# Side-chain replacements in a minibinder against a HAD-superfamily hydrolase

The target was a HAD-superfamily hydrolase (subfamily IA, variant 3) from Alphaproteobacteria.

Target sequence: MAEQTPPRLIIFDFDGVIADSEVLACEALAAYAGDLGAPMTWQEAAKLFVGKRASDEVATMEALAGRPLPDFLPELERRTFALFERSLRPIPGVGDFIARHAHIQRCIASSSSPRRIALCLRVMGLTDRFPRGIYSAETVARGKPFPDIFLKAAREEGVEPRDAIVIEDSAGGVRAAVAAGMRVIGLLAASHLPPDHEAALVAAGATFIAHDYDEVARIIDAL

Starting binder sequence: MDKTVEEFKSFVKFLEDKGFSLDEMIVAFKIYLRRMKIKNEKASKKLKELLAKIYDKIFSFDDFDDYGEDAKKAYELFMEFIKQ

A model of the two together, with the target as the first chain:
């Protein structure tokens, strides 16, 4: 374990790390599901749909609603983006953390589409903090928990995996970072996380655990 | 009615074919049962009784992680119904 060297690159996951977006996305899905005749809570929506392929999400919602839903994905996106415009907030402290660590190269590596990342950064007032270095899973063969997106990010940024540190909130993302040969901070700051999520991040191989960006800063500064 | 039972069996088969975990399937059953709420008073008494048992087990698990064994039992009862 490479634990005590300063990182040359910080690779941010997006959802749950920069954007506190998962509850809102699941609320949009749950609201739409209710309109489709399959009422559910946002926690139930999260359980069934988070981390699934888009085609499986459609098939699952069609099975729950009992009918074909040819417009499901574009309508869900429209509703989700509208809710983001009204209500999306950054993970507390992320803007200040980035400003204080501007001397360290940084990028985003996310399962989210470029359109979603761009919208969210605009809404949160963080577009100028990432003028480049936004990497979407659409550009790699395999999504998390495979290392592909993190290896691509490090390669494009010109940094060896051992010199990068990943900030992630999901067990799949932590496993992807570990598989990429990178240190990873498991962040427990997003509003969607269950009470004992820390154990899942540790089991996935997180190098460090942080509960907020003050702790992330302390970890980074101590390296 | 036989049509209601066949629709429910198809839904369970879909969940199995997609490889949903047990805790995911329990959530899907809750949602399905909410939609399927009393659809037809002529649905077979056996289906209504089995759905009532499944409903009680599913909706008594607000925190699935704490009651994995009860969730498994509810699922097993449901699968016994499907085998008939």
């Amino acid at each position: 374990m490479a634990e005590q060297t300063p990182p040359r690159l910080i690779i941010f996951d997006f959802d749950g790390v920069i954007a506190d977006s998962e509850v809102l996305a699941c609320e949009a899905l749950a609201a739409y599901a209710g309109d489709l005749g399959a009422p559910m809570t946002w926690q139930e929506a999260a359980k069934l749909f988070v981390g699934k392929r888009a085609s499986d999400e459609v098939a699952t919602m069609e099975a729950l609603a009992g009918r074909p839903l040819p417009d499901f994905l574009p309508e869900l996106e429209r509703r989700t983006f509208a809710l983001f415009e009204r209500s999306l907030r950054p993970i507390p402290g992320v803007g200040d953390f980035i400003a204080r660590h501007a001397h360290i190269q940084r990028c985003i590596a996310s399962s989210s589409s470029p359109r979603r990342i761009a919208l969210c950064l605009r809404v949160m007032g963080l577009t100028d903090r990432f003028p480049r270095g936004i990497y979407s899973a659409e550009t790699v063969a395999r999504g998390k928990p495979f290392p592909d997106i993190f290896l691509k990010a490090a390669r494009e940024e010109g940094v060896e995996p051992r010199d990068a540190i990943v900030i992630e909130d999901s067990a799949g993302g932590v496993r992807a970072a570990v598989a990429a040969g990178m240190r990873v901070i498991g962040l427990l700051a997003a509003s969607h996380l269950p009470p004992d999520h820390e154990a899942a991040l540790v089991a996935a191989g997180a190098t460090f655990i942080a509960h907020d960006y003050d702790e992330v800063a302390r970890i980074i500064d101590a390296l | 009615m036989d049509k209601t039972v066949e629709e429910f069996k198809s839904f369970v088969k879909f969940l199995e074919d997609k490889g949903f975990s047990l805790d995911e399937m329990i959530v899907a059953f809750k949602i399905y049962l909410r939609r399927m709420k009393i659809k037809n008073e002529k649905a077979s008494k056996k289906l209504k009784e089995l759905l009532a048992k499944i409903y009680d087990k599913i909706f008594s698990f607000d925190d699935f992680d704490d009651y994995g064994e009860d969730a498994k039992k509810a699922y097993e009862l449901f699968m016994e119904f499907i085998k008939q």

All structures and outcomes described here are model predictions, plausible but untested by experiment.

## Y32R

Replacing Tyr32 in the binder's second helix with arginine left predicted affinity about the same. The tyrosine had only grazed the target's Leu64, whereas arginine hydrogen-bonded to the backbone of neighbouring Ala63. The new bond brought no net gain, and the starting design remained the incumbent.

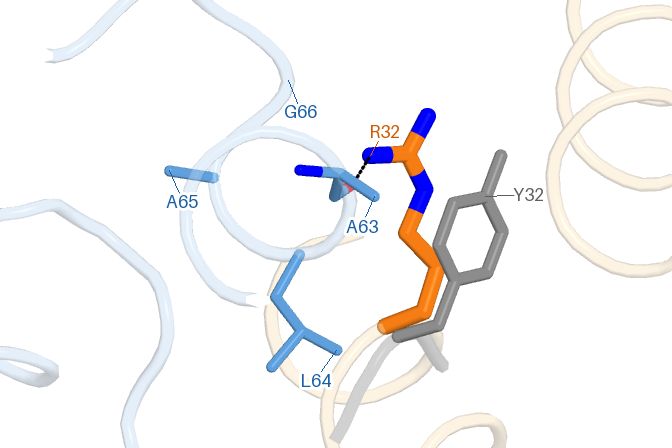
Y32R near target Ala63, Leu64 and Ala65, with the old side chain gray, the new one orange and target residues blue. In every panel, a dashed line is a polar contact in that particular model; the text counts only contacts that most of the models share.

## A28I and R35W

This pair in helix 2 was predicted to bind far worse. Ala28 had rested against the target's Leu48, while Arg35 had touched Gly37 and Ala65 and hydrogen-bonded to the Leu64 backbone. The design could not be placed reliably on the target, so neither replacement could be singled out. Both were discarded.

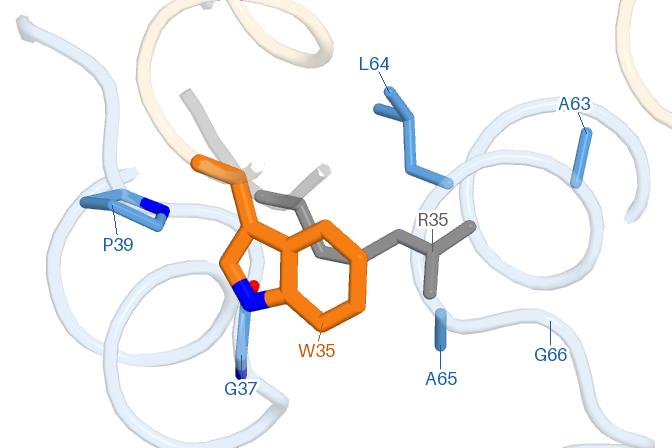
R35W beside target Gly37, Leu64 and Ala65.

## F11L and F14D

With these replacements in helix 1, the design came out behind in the prediction and was dropped. Phe11 had covered the target's Ala63 and Leu64, and Phe14 its Ala59, Thr60 and Ala63. The new binding arrangement was uncertain, but a charged aspartate would plausibly suit this largely nonpolar patch poorly.

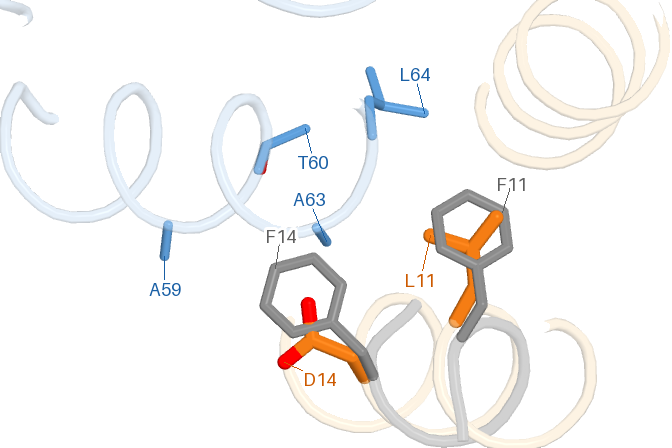
F11L and F14D opposite target Ala59, Thr60, Ala63 and Leu64.

## A28M

Methionine at position 28 was predicted to strengthen binding. Alanine had reached only the target's Leu48, but the longer, flexible side chain also met Thr60 and Leu64, probably filling spare hydrophobic space. Although nearby binder residues gained and lost contacts, the design became the incumbent.

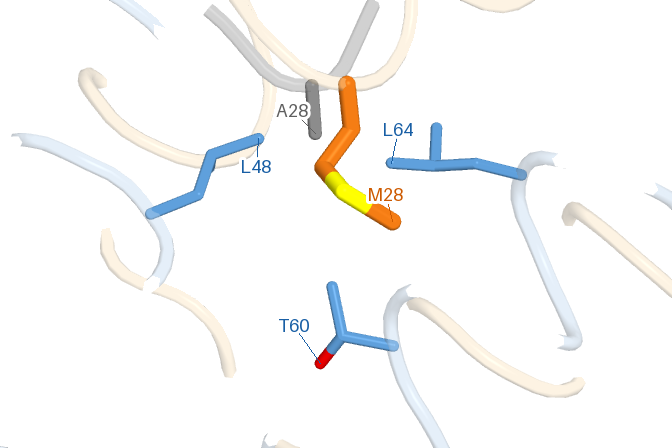
A28M among target Leu48, Thr60 and Leu64.

## R35K and K73E

Predicted affinity was much higher with this pair, and both replacements were carried forward. Lys35 preserved arginine's contact with the target's Gly37 and its bond to the Leu64 backbone, but lost Ala65. In helix 4, Lys73 had made no lasting target contact, whereas Glu73 lay near the target's like-charged Glu44, as Asp70 of the binder now did.

Such proximity would ordinarily be unfavorable. New packing of the binder's Lys30 against Glu44 and Ile38 against Pro39 may have outweighed it, but neither replacement could be credited alone.

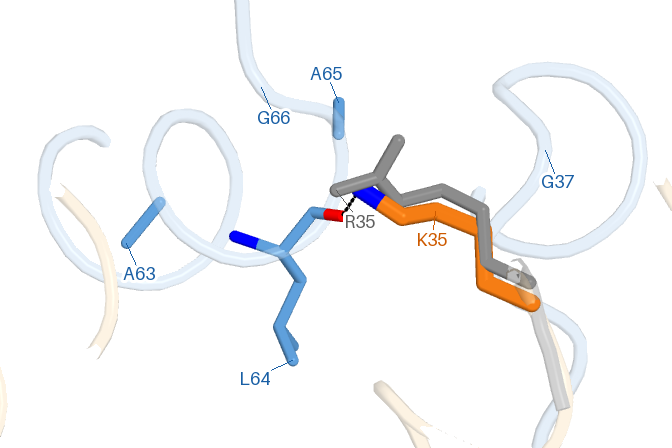
R35K beside target Gly37, Leu64 and Ala65.

## K30N

This helix 2 replacement was predicted to weaken binding greatly and was rejected. Lys30 had lain along the target's Glu44 and formed a salt bridge with it, while the shorter, neutral asparagine offered only a hydrogen bond. The binder's Arg34 and Ile38 also lost their packing against Pro39. Lysine's charge and reach both seemed to matter.

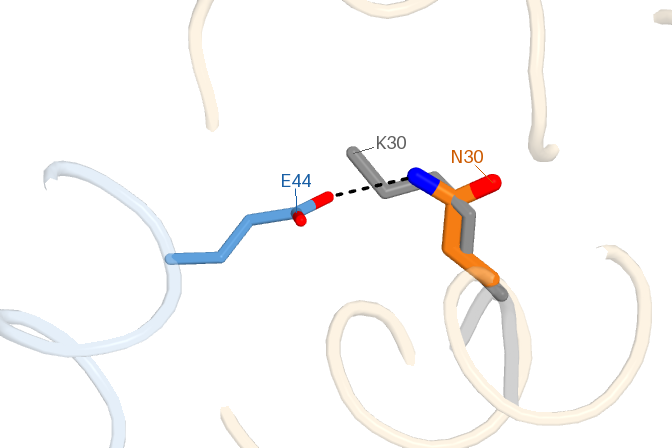
K30N next to target Glu44.

## F14Y and K18L

The design with these helix 1 replacements fell far behind in the prediction and was set aside. Tyr14 retained the target's Ala63 but lost Ala59 and Thr60. Leu18 touched Ala59 but gave up lysine's salt bridge to Asp56. Either the reduced aromatic coverage or the missing charge pair could have been responsible.

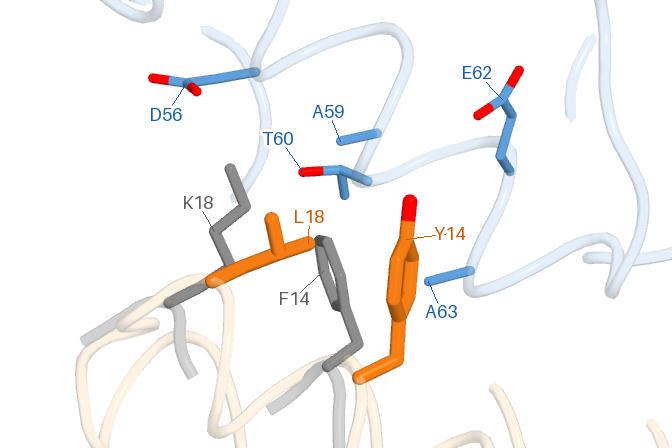
F14Y and K18L facing target Asp56, Ala59, Thr60 and Ala63.

## L50E

Predicted affinity was essentially unchanged by glutamate at position 50 in helix 3. Neither side chain engaged the target consistently, which may explain the tolerance of so different a residue. The incumbent stood.

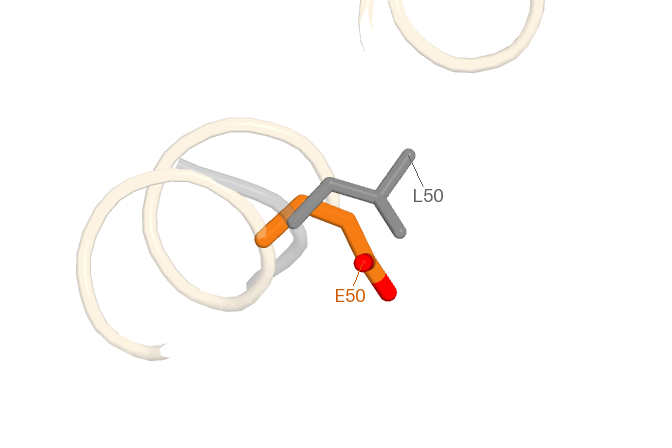
L50E, with no target residue close enough to show.

## M1P and V12A

Together these replacements were predicted to bind better, giving a new incumbent. Neither position 1, at the binder's amino terminus, nor position 12, in helix 1, had a persistent target contact before or after. The contacts therefore left the gain unexplained.

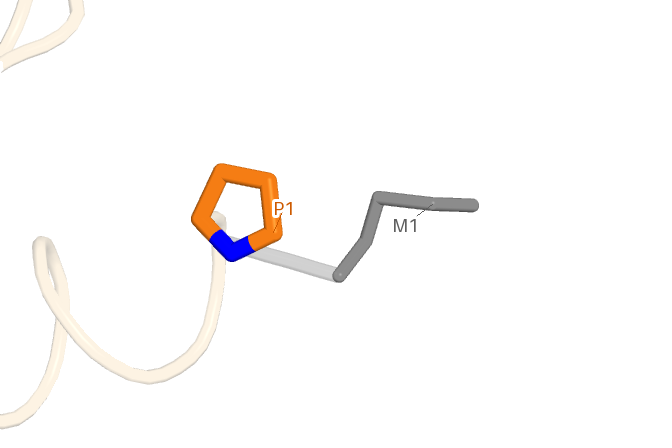
M1P, with the old binder superimposed on the new pose and no target residue nearby.

## K9L and Y55R

Predicted affinity was much lower for this pair, which was not retained. Positions 9 (helix 1) and 55 (helix 3) lacked stable target contacts in both designs. Elsewhere, the binder's Lys18 gained a salt bridge to Asp56, and Ile31 lost contact with Glu44. These shifts hardly explained the loss, which may have arisen within the binder's fold.

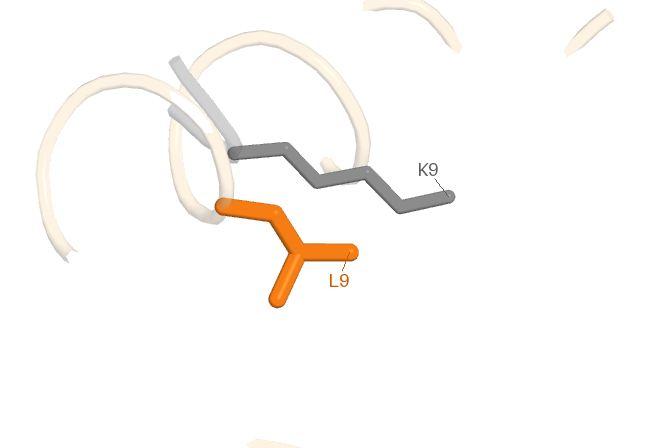
K9L, with no target residue in range.

## L33A

Shortening Leu33 in helix 2 was predicted to weaken binding sharply, so leucine stayed. Neither residue held a contact with the target, yet the binder's Asp70 lost its salt bridge to Lys47, while Lys18 gained one to Asp56. Leucine may have helped to hold the binder's helices in position.

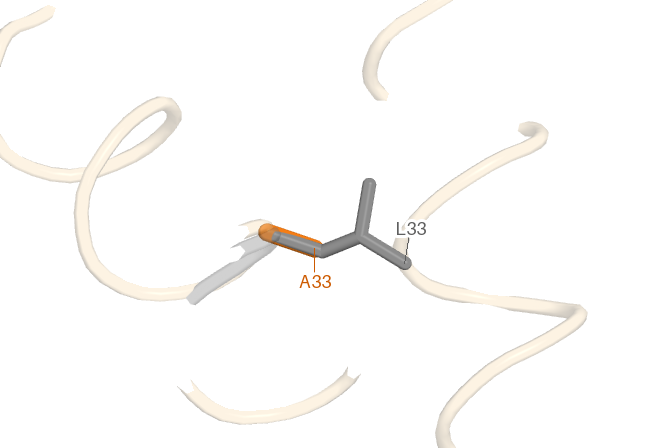
L33A, with no target residue near enough to draw.

## E24D and E73Y

This design was predicted to bind far worse and did not displace the incumbent. Glu24, in helix 2, had leaned against the target's Leu48 and formed a salt bridge with Lys52, while Glu73 had sat near Glu44. Aspartate may have been too short to do the same job, but without a dependable model of the complex its effect could not be separated from tyrosine's.

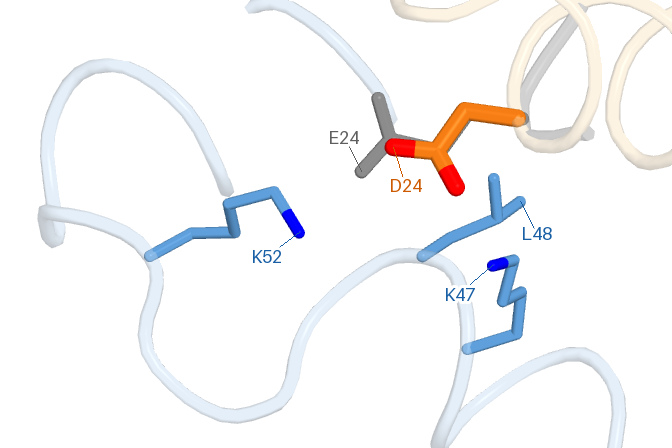
E24D near target Lys47, Leu48 and Lys52.

## D66E

Lengthening Asp66 to glutamate left the design roughly level in the prediction. This loop position kept its charge and had no regular target contact with either residue. The replacement was not adopted.

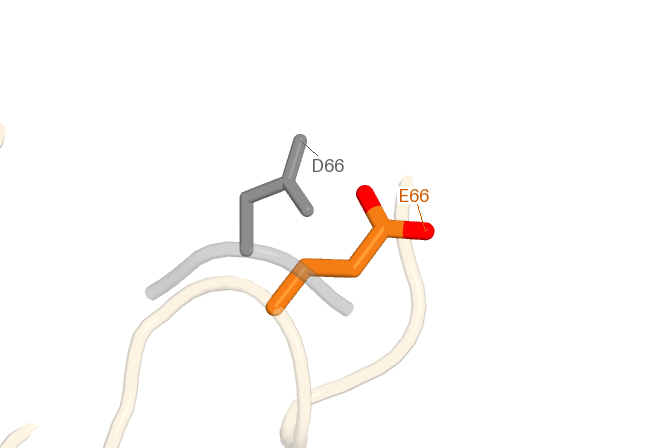
D66E, with no target residue close by.

## F11Y and R34K

These conservative replacements lowered predicted affinity and were discarded. Tyr11 still covered the target's Ala63 and Leu64. Lys34, like arginine, touched Pro39, hydrogen-bonded to its backbone and formed a salt bridge with Glu44. Elsewhere, the binder's Ile31 lost Glu44 and Lys35 lost Gly37, while Lys18 engaged Asp56. A subtly poorer fit was possible, but the contacts gave no clear cause.

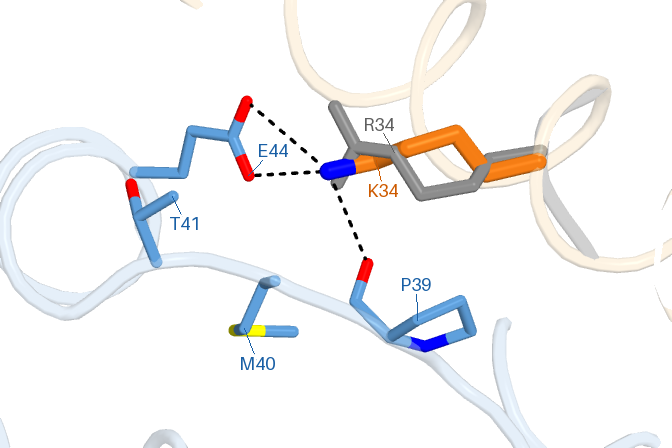
R34K beside target Pro39 and Glu44.

## F11V

Valine at position 11 put the design far behind in the prediction, and the incumbent was kept. Where phenylalanine had covered the target's Ala63 and Leu64, valine merely brushed Ala63. The binder's Glu24 also lost contact with Leu48, and new polar contacts from Lys18 and Lys35 did not compensate. Hydrophobicity without sufficient size was apparently not enough.

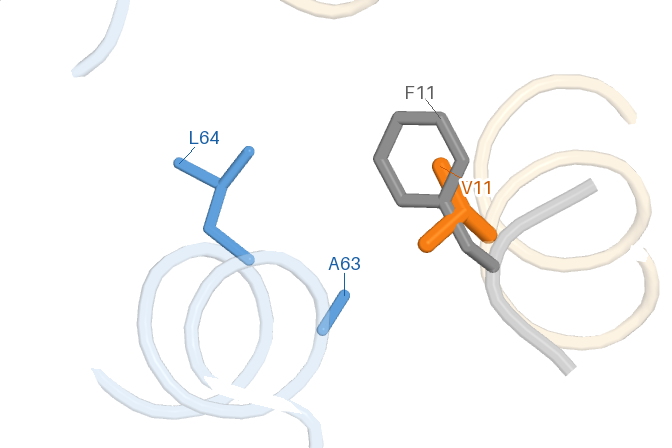
F11V opposite target Ala63 and Leu64.

## The resulting binder

The best design carried M1P, V12A, A28M, R35K and K73E. It was predicted to bind far better than the starting design, with a confidently modelled interface.

Final binder sequence: PDKTVEEFKSFAKFLEDKGFSLDEMIVMFKIYLRKMKIKNEKASKKLKELLAKIYDKIFSFDDFDDYGEDAKEAYELFMEFIKQ

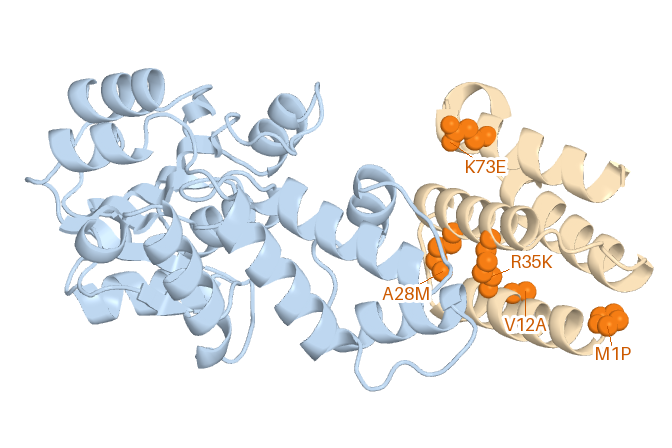
The final complex, with the target pale blue, the binder pale orange and side chains that differ from the start as orange spheres.

## What the target wants from a binder

The predictions favored broad nonpolar coverage of the target's Leu48, Ala59, Thr60, Ala63 and Leu64. The binder supplied it through Phe11, Phe14, Val27, Met28 and Ile31, with Ile38 extending the interface to Pro39. Single replacements supported a large side chain at position 11 and a long, flexible, hydrophobic one at 28.

Around this patch, the predictions favored long, charged side chains. The binder's Lys30 and Arg34 paired with Glu44, its Glu24 with Lys52, and its Lys35 with the Leu64 backbone. Asp70 added a salt bridge to Lys47. Of these, only Lys30 was tested alone.

The predictions argued against shrinking Phe11 or Leu33 and against replacing Lys30 with a short, neutral residue. More tentatively, since the evidence came from pairs, they disfavored polar groups on the two phenylalanine positions and a shorter acid at 24. Positions without target contacts could not be assumed free to vary, as changes there raised, lowered or preserved predicted affinity.